Side-chain recognition between a minibinder and phosphatase NudJ

The target was phosphatase NudJ from Alteromonadales: MYKPEVTLACVIEYDGKFLLVEEQKQGQMLLNNPAGHLEPGESLIQGAQREILEETGLDISPQGLVGVYLAPTAEAGRSYLRFCFYYKYDSLPPASKPLDPEISCTHWMTKAELVAASSRHRSGLVLKGIEDYLSGQRAPLTQLHYCPDQQIDRSS

The starting minibinder had 66 residues: GLSYEEYEAQHREIRREMVKGFRAAADALGLSGEAREKFRVEFADLVQRVSKTLQALIDAEIRAQQ

The site comprised a target helix bearing Arg50, Leu53 and Glu54, the adjoining loop around Asp59, and a loop from Lys97 to Glu102, where nonpolar Leu99 and Pro101 lay among charged residues. Two binder helices faced this surface. All structures and binding outcomes described here were computed, not measured. Each variant was made from, and compared with, the current lead, the best binder up to that point.

Changing Lys20 to His in the binder's first helix was predicted to leave binding intact. Lysine had rested against target Arg50, whereas histidine only grazed Arg50 and Glu42, suggesting that this packing contributed little. The lead kept lysine.

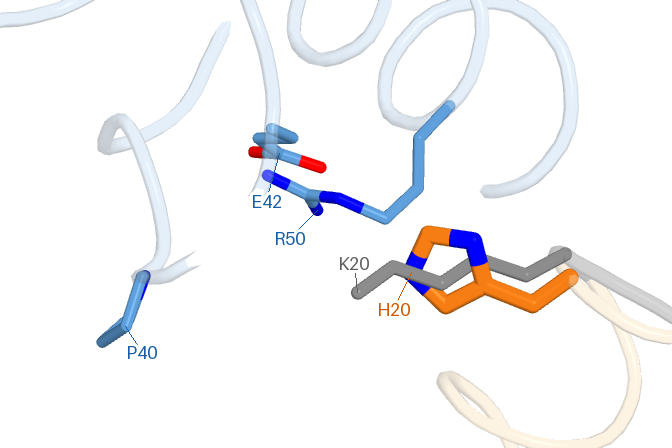
Lys20 to His, with the old side chain in gray, the new one in orange and target Pro40, Glu42 and Arg50 in blue. Throughout, dashed lines are the polar contacts of just the one model drawn; the text follows the consensus of the predictions, so the two can differ.

With Arg15 to Val, also in the first helix, predicted affinity improved over the current lead. Arginine had lain against target Asp100 and Pro101, forming a salt bridge with the former. Valine settled against Leu99 and Pro101 instead, and binder Arg16 gained a salt bridge to target Glu54. A compact hydrocarbon apparently suited this nonpolar patch better than a long, charged side chain. The edit was carried forward.

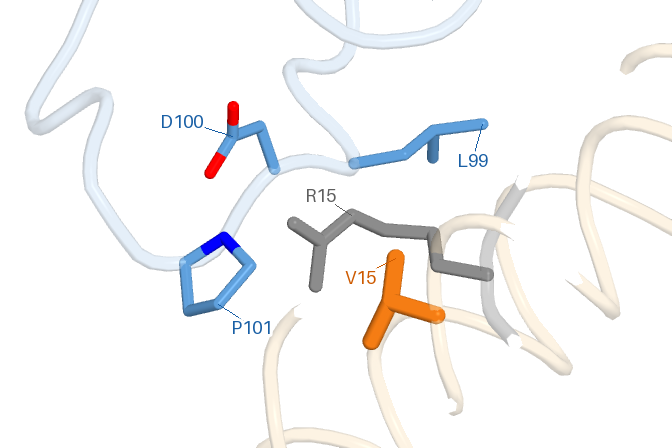
Arg15 to Val, with target Leu99, Asp100 and Pro101.

The expected effect of combining Arg23 to Ala in the first helix with Arg36 to Lys and Gln48 to Ile in the second was severely detrimental. Both arginines had formed salt bridges with target Asp59, while Gln48 had contacted target Lys97 and the Pro98 backbone. The variant could not be placed reliably on the target, so its contacts were unknown. Weaker pairing with Asp59 was a possible cause, but no single edit could be blamed, and all were discarded.

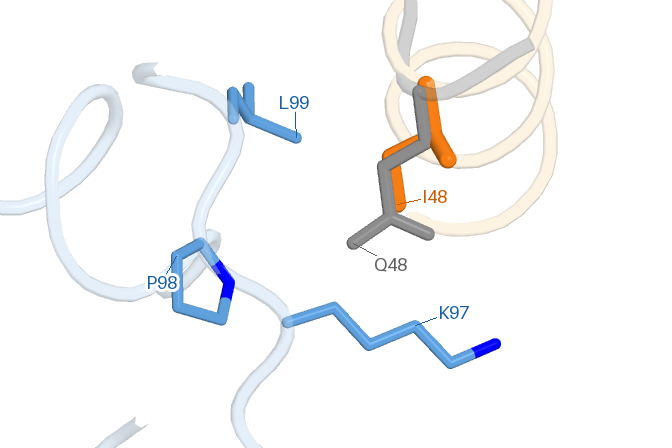
Gln48 to Ile, with target Lys97, Pro98 and Leu99.

Ser51 to Asn, in the second helix, gave a binder modelled as tighter than the current lead. Serine had scarcely reached target Pro101. The longer asparagine lay against that ring and hydrogen-bonded to the backbone of target Leu99, which probably accounted for the gain. This variant became the lead.

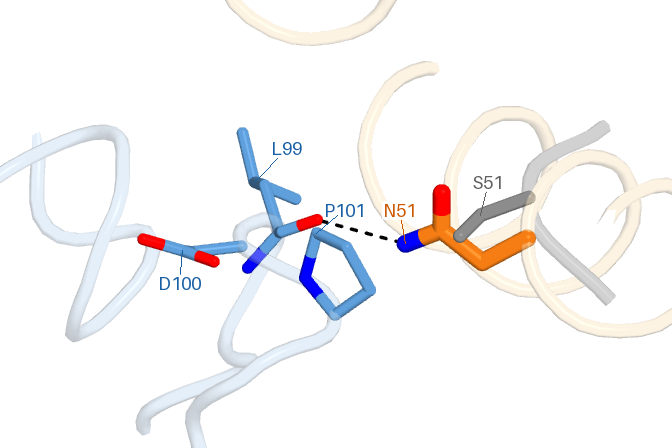
Ser51 to Asn, with target Leu99, Asp100 and Pro101.

For Glu8 to Arg, in the first helix, the computed binding outlook was neutral. Glutamate had made no lasting contact in the current lead, while arginine formed a salt bridge with target Glu102. Ion pairs can yield little when water competes for both partners, as it may have here. The edit was not adopted.

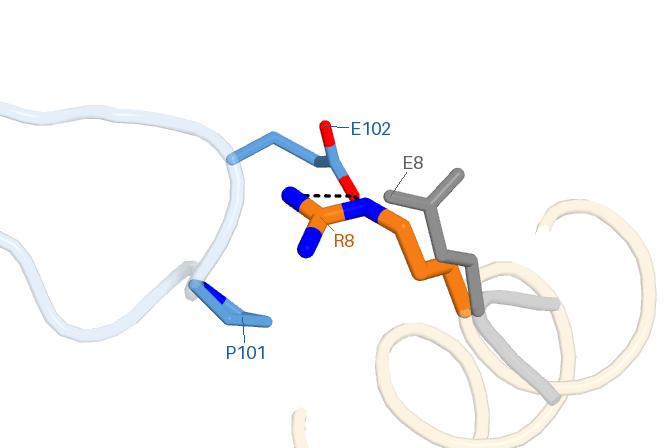
Glu8 to Arg, with target Pro101 and Glu102.

Introducing Phe22 to Tyr in the first helix left predicted binding about the same. Both rings lay against target Leu53 and Asp59, and the tyrosine hydroxyl added a hydrogen bond to Asp59. That bond perhaps only repaid the cost of shedding water. Phenylalanine stayed.

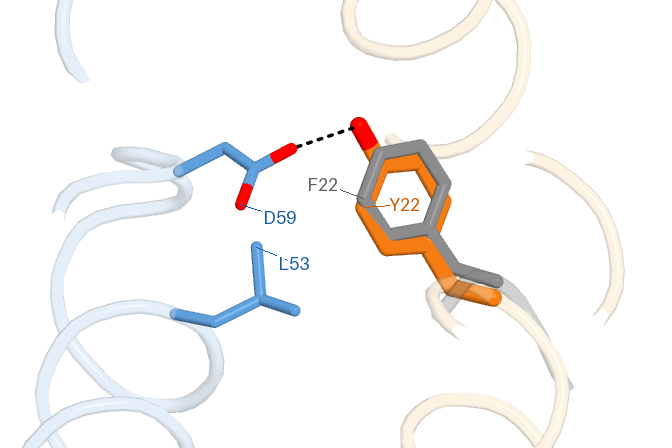
Phe22 to Tyr, with target Leu53 and Asp59.

With Ala44 to Ser, in the second helix, predicted affinity was retained. Alanine had rested on target Lys97, whereas serine only brushed Lys97 and Leu99, and binder Asp45 lost its salt bridge to Lys97. Neither small side chain seemed to contribute much, and the lead was unchanged.

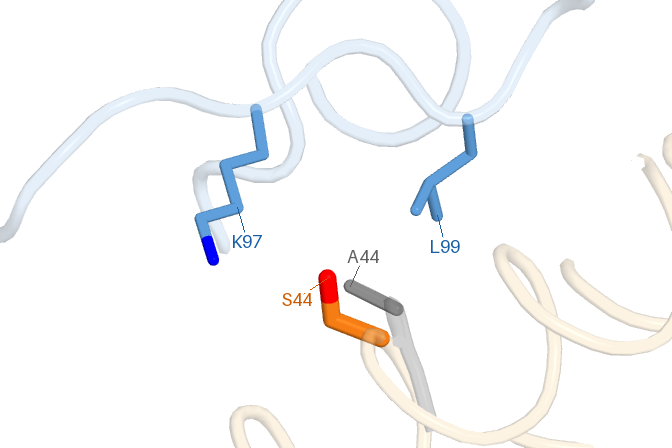
Ala44 to Ser, with target Lys97 and Leu99.

The computed effect of Glu37 to Lys, in the second helix, was strongly detrimental. Glutamate had only skimmed target Pro94, lysine found no stable partner, and binder Ala44 lost contact with target Lys97. These small changes did not explain so large a loss. The charge reversal was dropped.

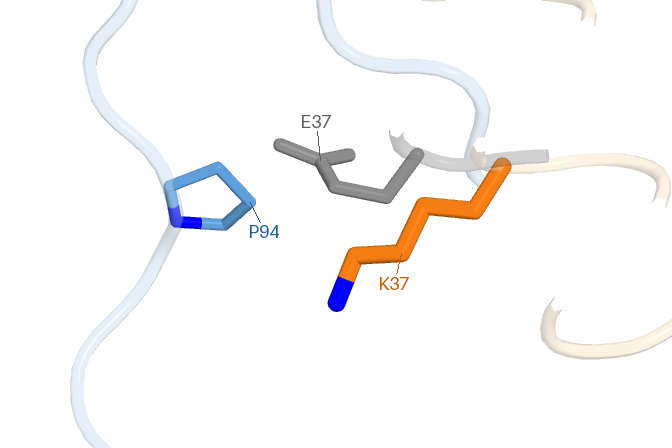
Glu37 to Lys, with target Pro94.

Ala44 to Val produced a binder predicted to be tighter than the current lead. Where alanine had met only target Lys97, valine reached Gly57, Lys97 and Leu99, spanning both loops. Its added nonpolar bulk probably filled space that alanine and serine left open. Binder Gln48 lost its hydrogen bond to the target Pro98 backbone, but Arg40 gained packing against target Leu58. Valine was carried forward.

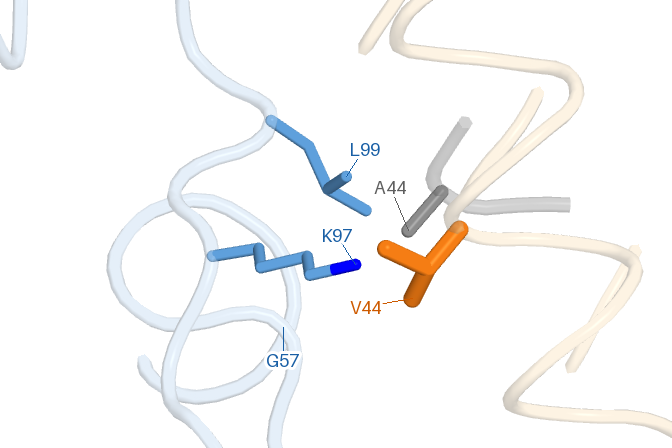
Ala44 to Val, with target Gly57, Lys97 and Leu99.

For His11 to Ile, in the first helix, the predicted binding outlook was negative. Both residues lay against target Pro101, so the contacts offered no clear explanation. A flat ring may have fitted the proline better than a branched chain did. Histidine was kept.

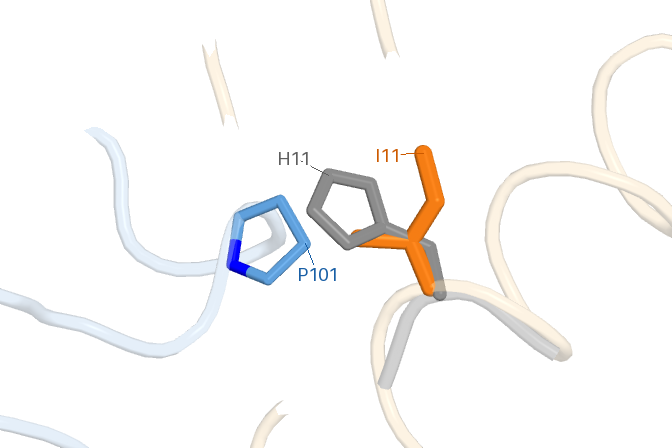
His11 to Ile, with target Pro101.

Changing Asp45 to Leu in the second helix was expected to preserve binding. The salt bridge to target Lys97 disappeared, and leucine made no persistent contact in its place. As in the Ser44 variant, this ion pair appeared dispensable. The lead kept aspartate.

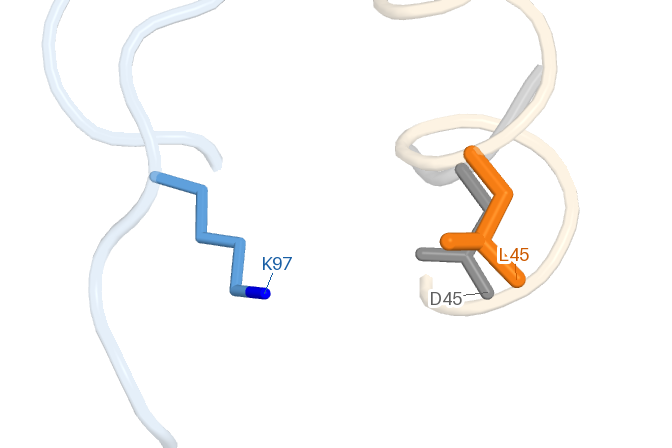
Asp45 to Leu, with target Lys97.

With Gln48 to Arg, modelled affinity stayed level with the current lead. Arginine lay along target Lys97 as glutamine had, and restored the hydrogen bond to the Pro98 backbone. That bond therefore seemed to be worth little, and the edit was set aside.

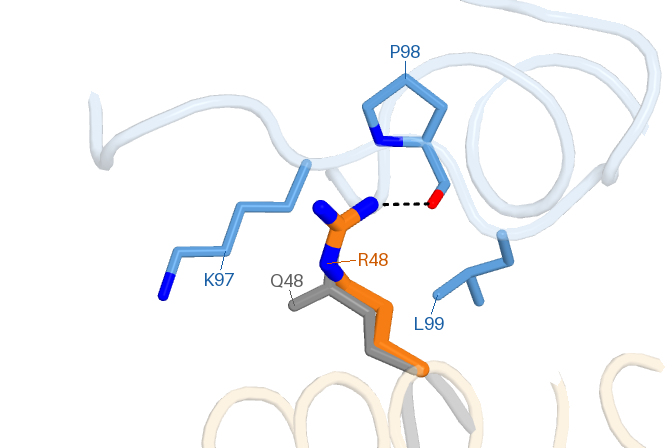
Gln48 to Arg, with target Lys97, Pro98 and Leu99.

The effect of Arg36 to Phe on predicted affinity was detrimental. Phenylalanine still touched target Asp59 but could not replace the salt bridge, and binder Val19, Lys20 and Phe22 each lost a packing contact. The carboxylate apparently favored a positive partner over an aromatic ring, so arginine remained.

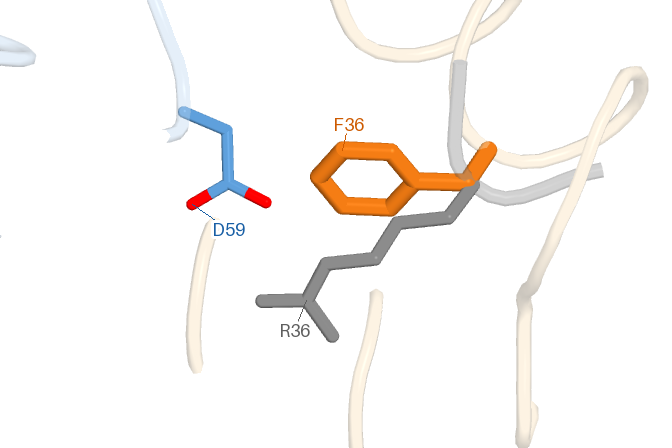
Arg36 to Phe, with target Asp59.

Asn51 to Met gave a binder computed to be far looser than the current lead. The hydrogen bond to the target Leu99 backbone vanished, methionine held no lasting contact, and binder Phe43 also lost its packing against Leu99. Taken with serine, this suggested that the position needed a polar group of suitable reach. Asparagine was retained.

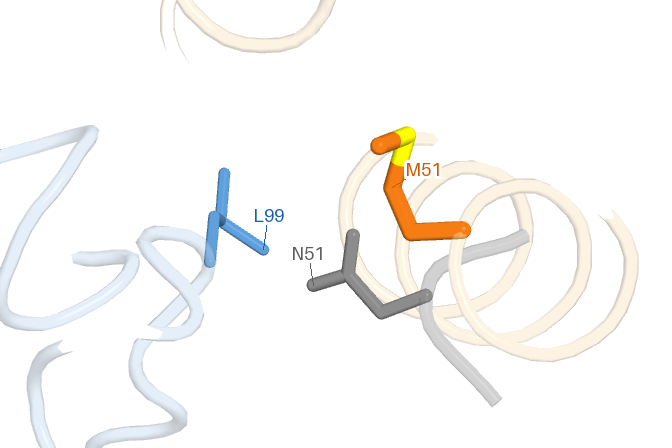
Asn51 to Met, with target Leu99.

For Val47 to Tyr, in the second helix, the modelled outlook was strongly negative. Both side chains rested on target Leu99, while binder Arg12 lost contact with target Pro101. The contacts alone did not account for the size of the loss, though the large ring may have crowded a space suited to valine. The edit was rejected.

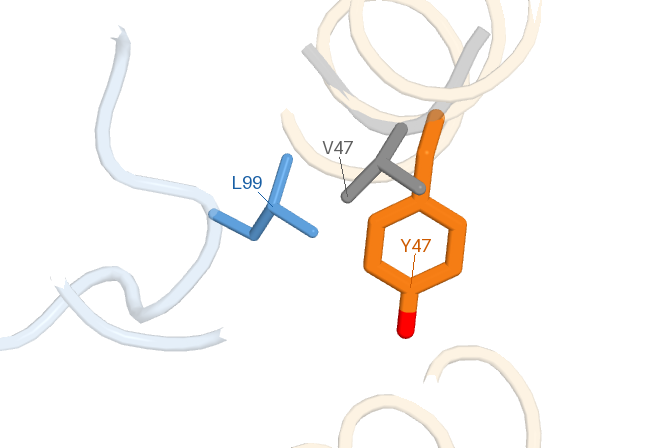
Val47 to Tyr, with target Leu99.

Introducing Phe43 to Trp in the second helix was predicted to lower binding. Phenylalanine had packed against target Leu99, but tryptophan kept no steady contact, and binder Val19 lost touch with target Arg50. The larger indole presumably could not occupy the same position. Phenylalanine stayed.

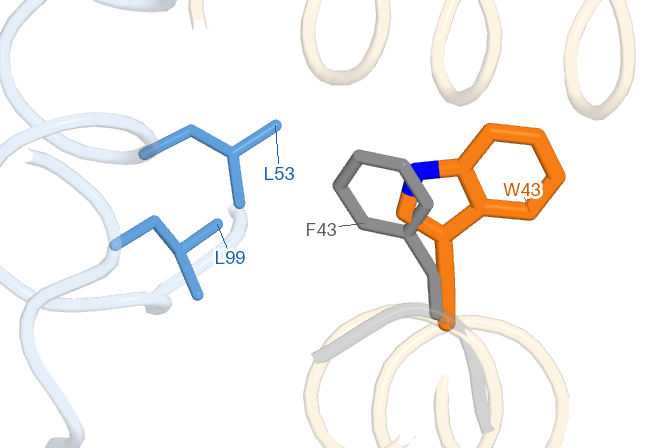
Phe43 to Trp, with target Leu53 and Leu99.

With Glu8 to Arg, Arg12 to Lys and Gln48 to Leu together, predicted affinity improved over the current lead. In the first helix, Glu8 had only grazed target Pro101, while Arg12 had touched Pro101 and paired with Glu102. Now Arg8 took over the salt bridge to target Glu102, and Lys12 formed one with Asp100. Leu48 kept glutamine's packing against target Lys97, although binder Asp45 lost its bridge to that lysine. Engaging both acidic residues may have helped, but Arg8 alone had been neutral in an earlier lead, and no single edit could be credited. All three were kept.

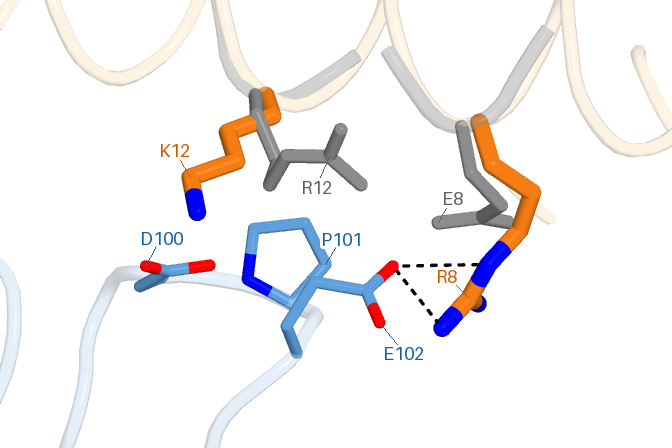
Arg12 to Lys and Glu8 to Arg, with target Asp100, Pro101 and Glu102.

This last variant was the best overall, with a confidently modelled interface and predicted binding far better than at the start. It carried the new residues Arg8, Lys12, Val15, Val44, Leu48 and Asn51: GLSYEEYRAQHKEIVREMVKGFRAAADALGLSGEAREKFRVEFVDLVLRVNKTLQALIDAEIRAQQ

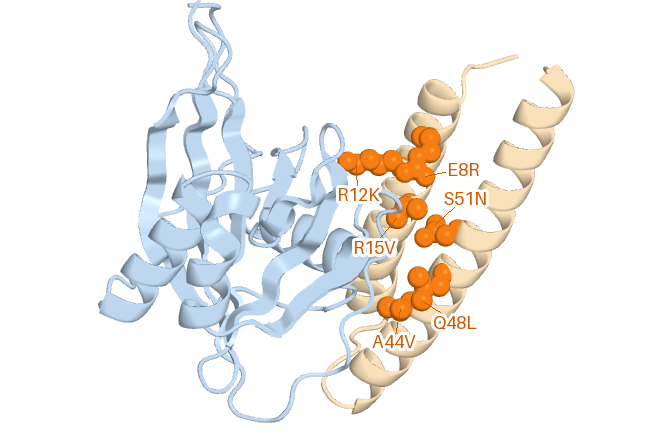
The final complex, with the target in pale blue, the binder in pale orange and side chains that differ from the start as orange spheres.

The predictions favored a closely fitted nonpolar surface around target Leu99 and Pro101, built from binder Val15, Phe43, Val44 and Val47, with His11 against the proline and Asn51 hydrogen-bonded to the Leu99 backbone. They also favored arginine at binder position 36 opposite target Asp59 and, as a set with Leu48, positive residues at 8 and 12 facing target Glu102 and Asp100. Binder Val19 and Phe22 covered Leu53 on the target helix, and binder positions 20, 22, 45 and 48 tolerated the single edits tried. The predictions argued against larger rings at binder positions 43 and 47, isoleucine at 11, phenylalanine at 36, methionine at 51 and lysine in place of Glu37. An added salt bridge or hydrogen bond was often not enough on its own to raise predicted affinity.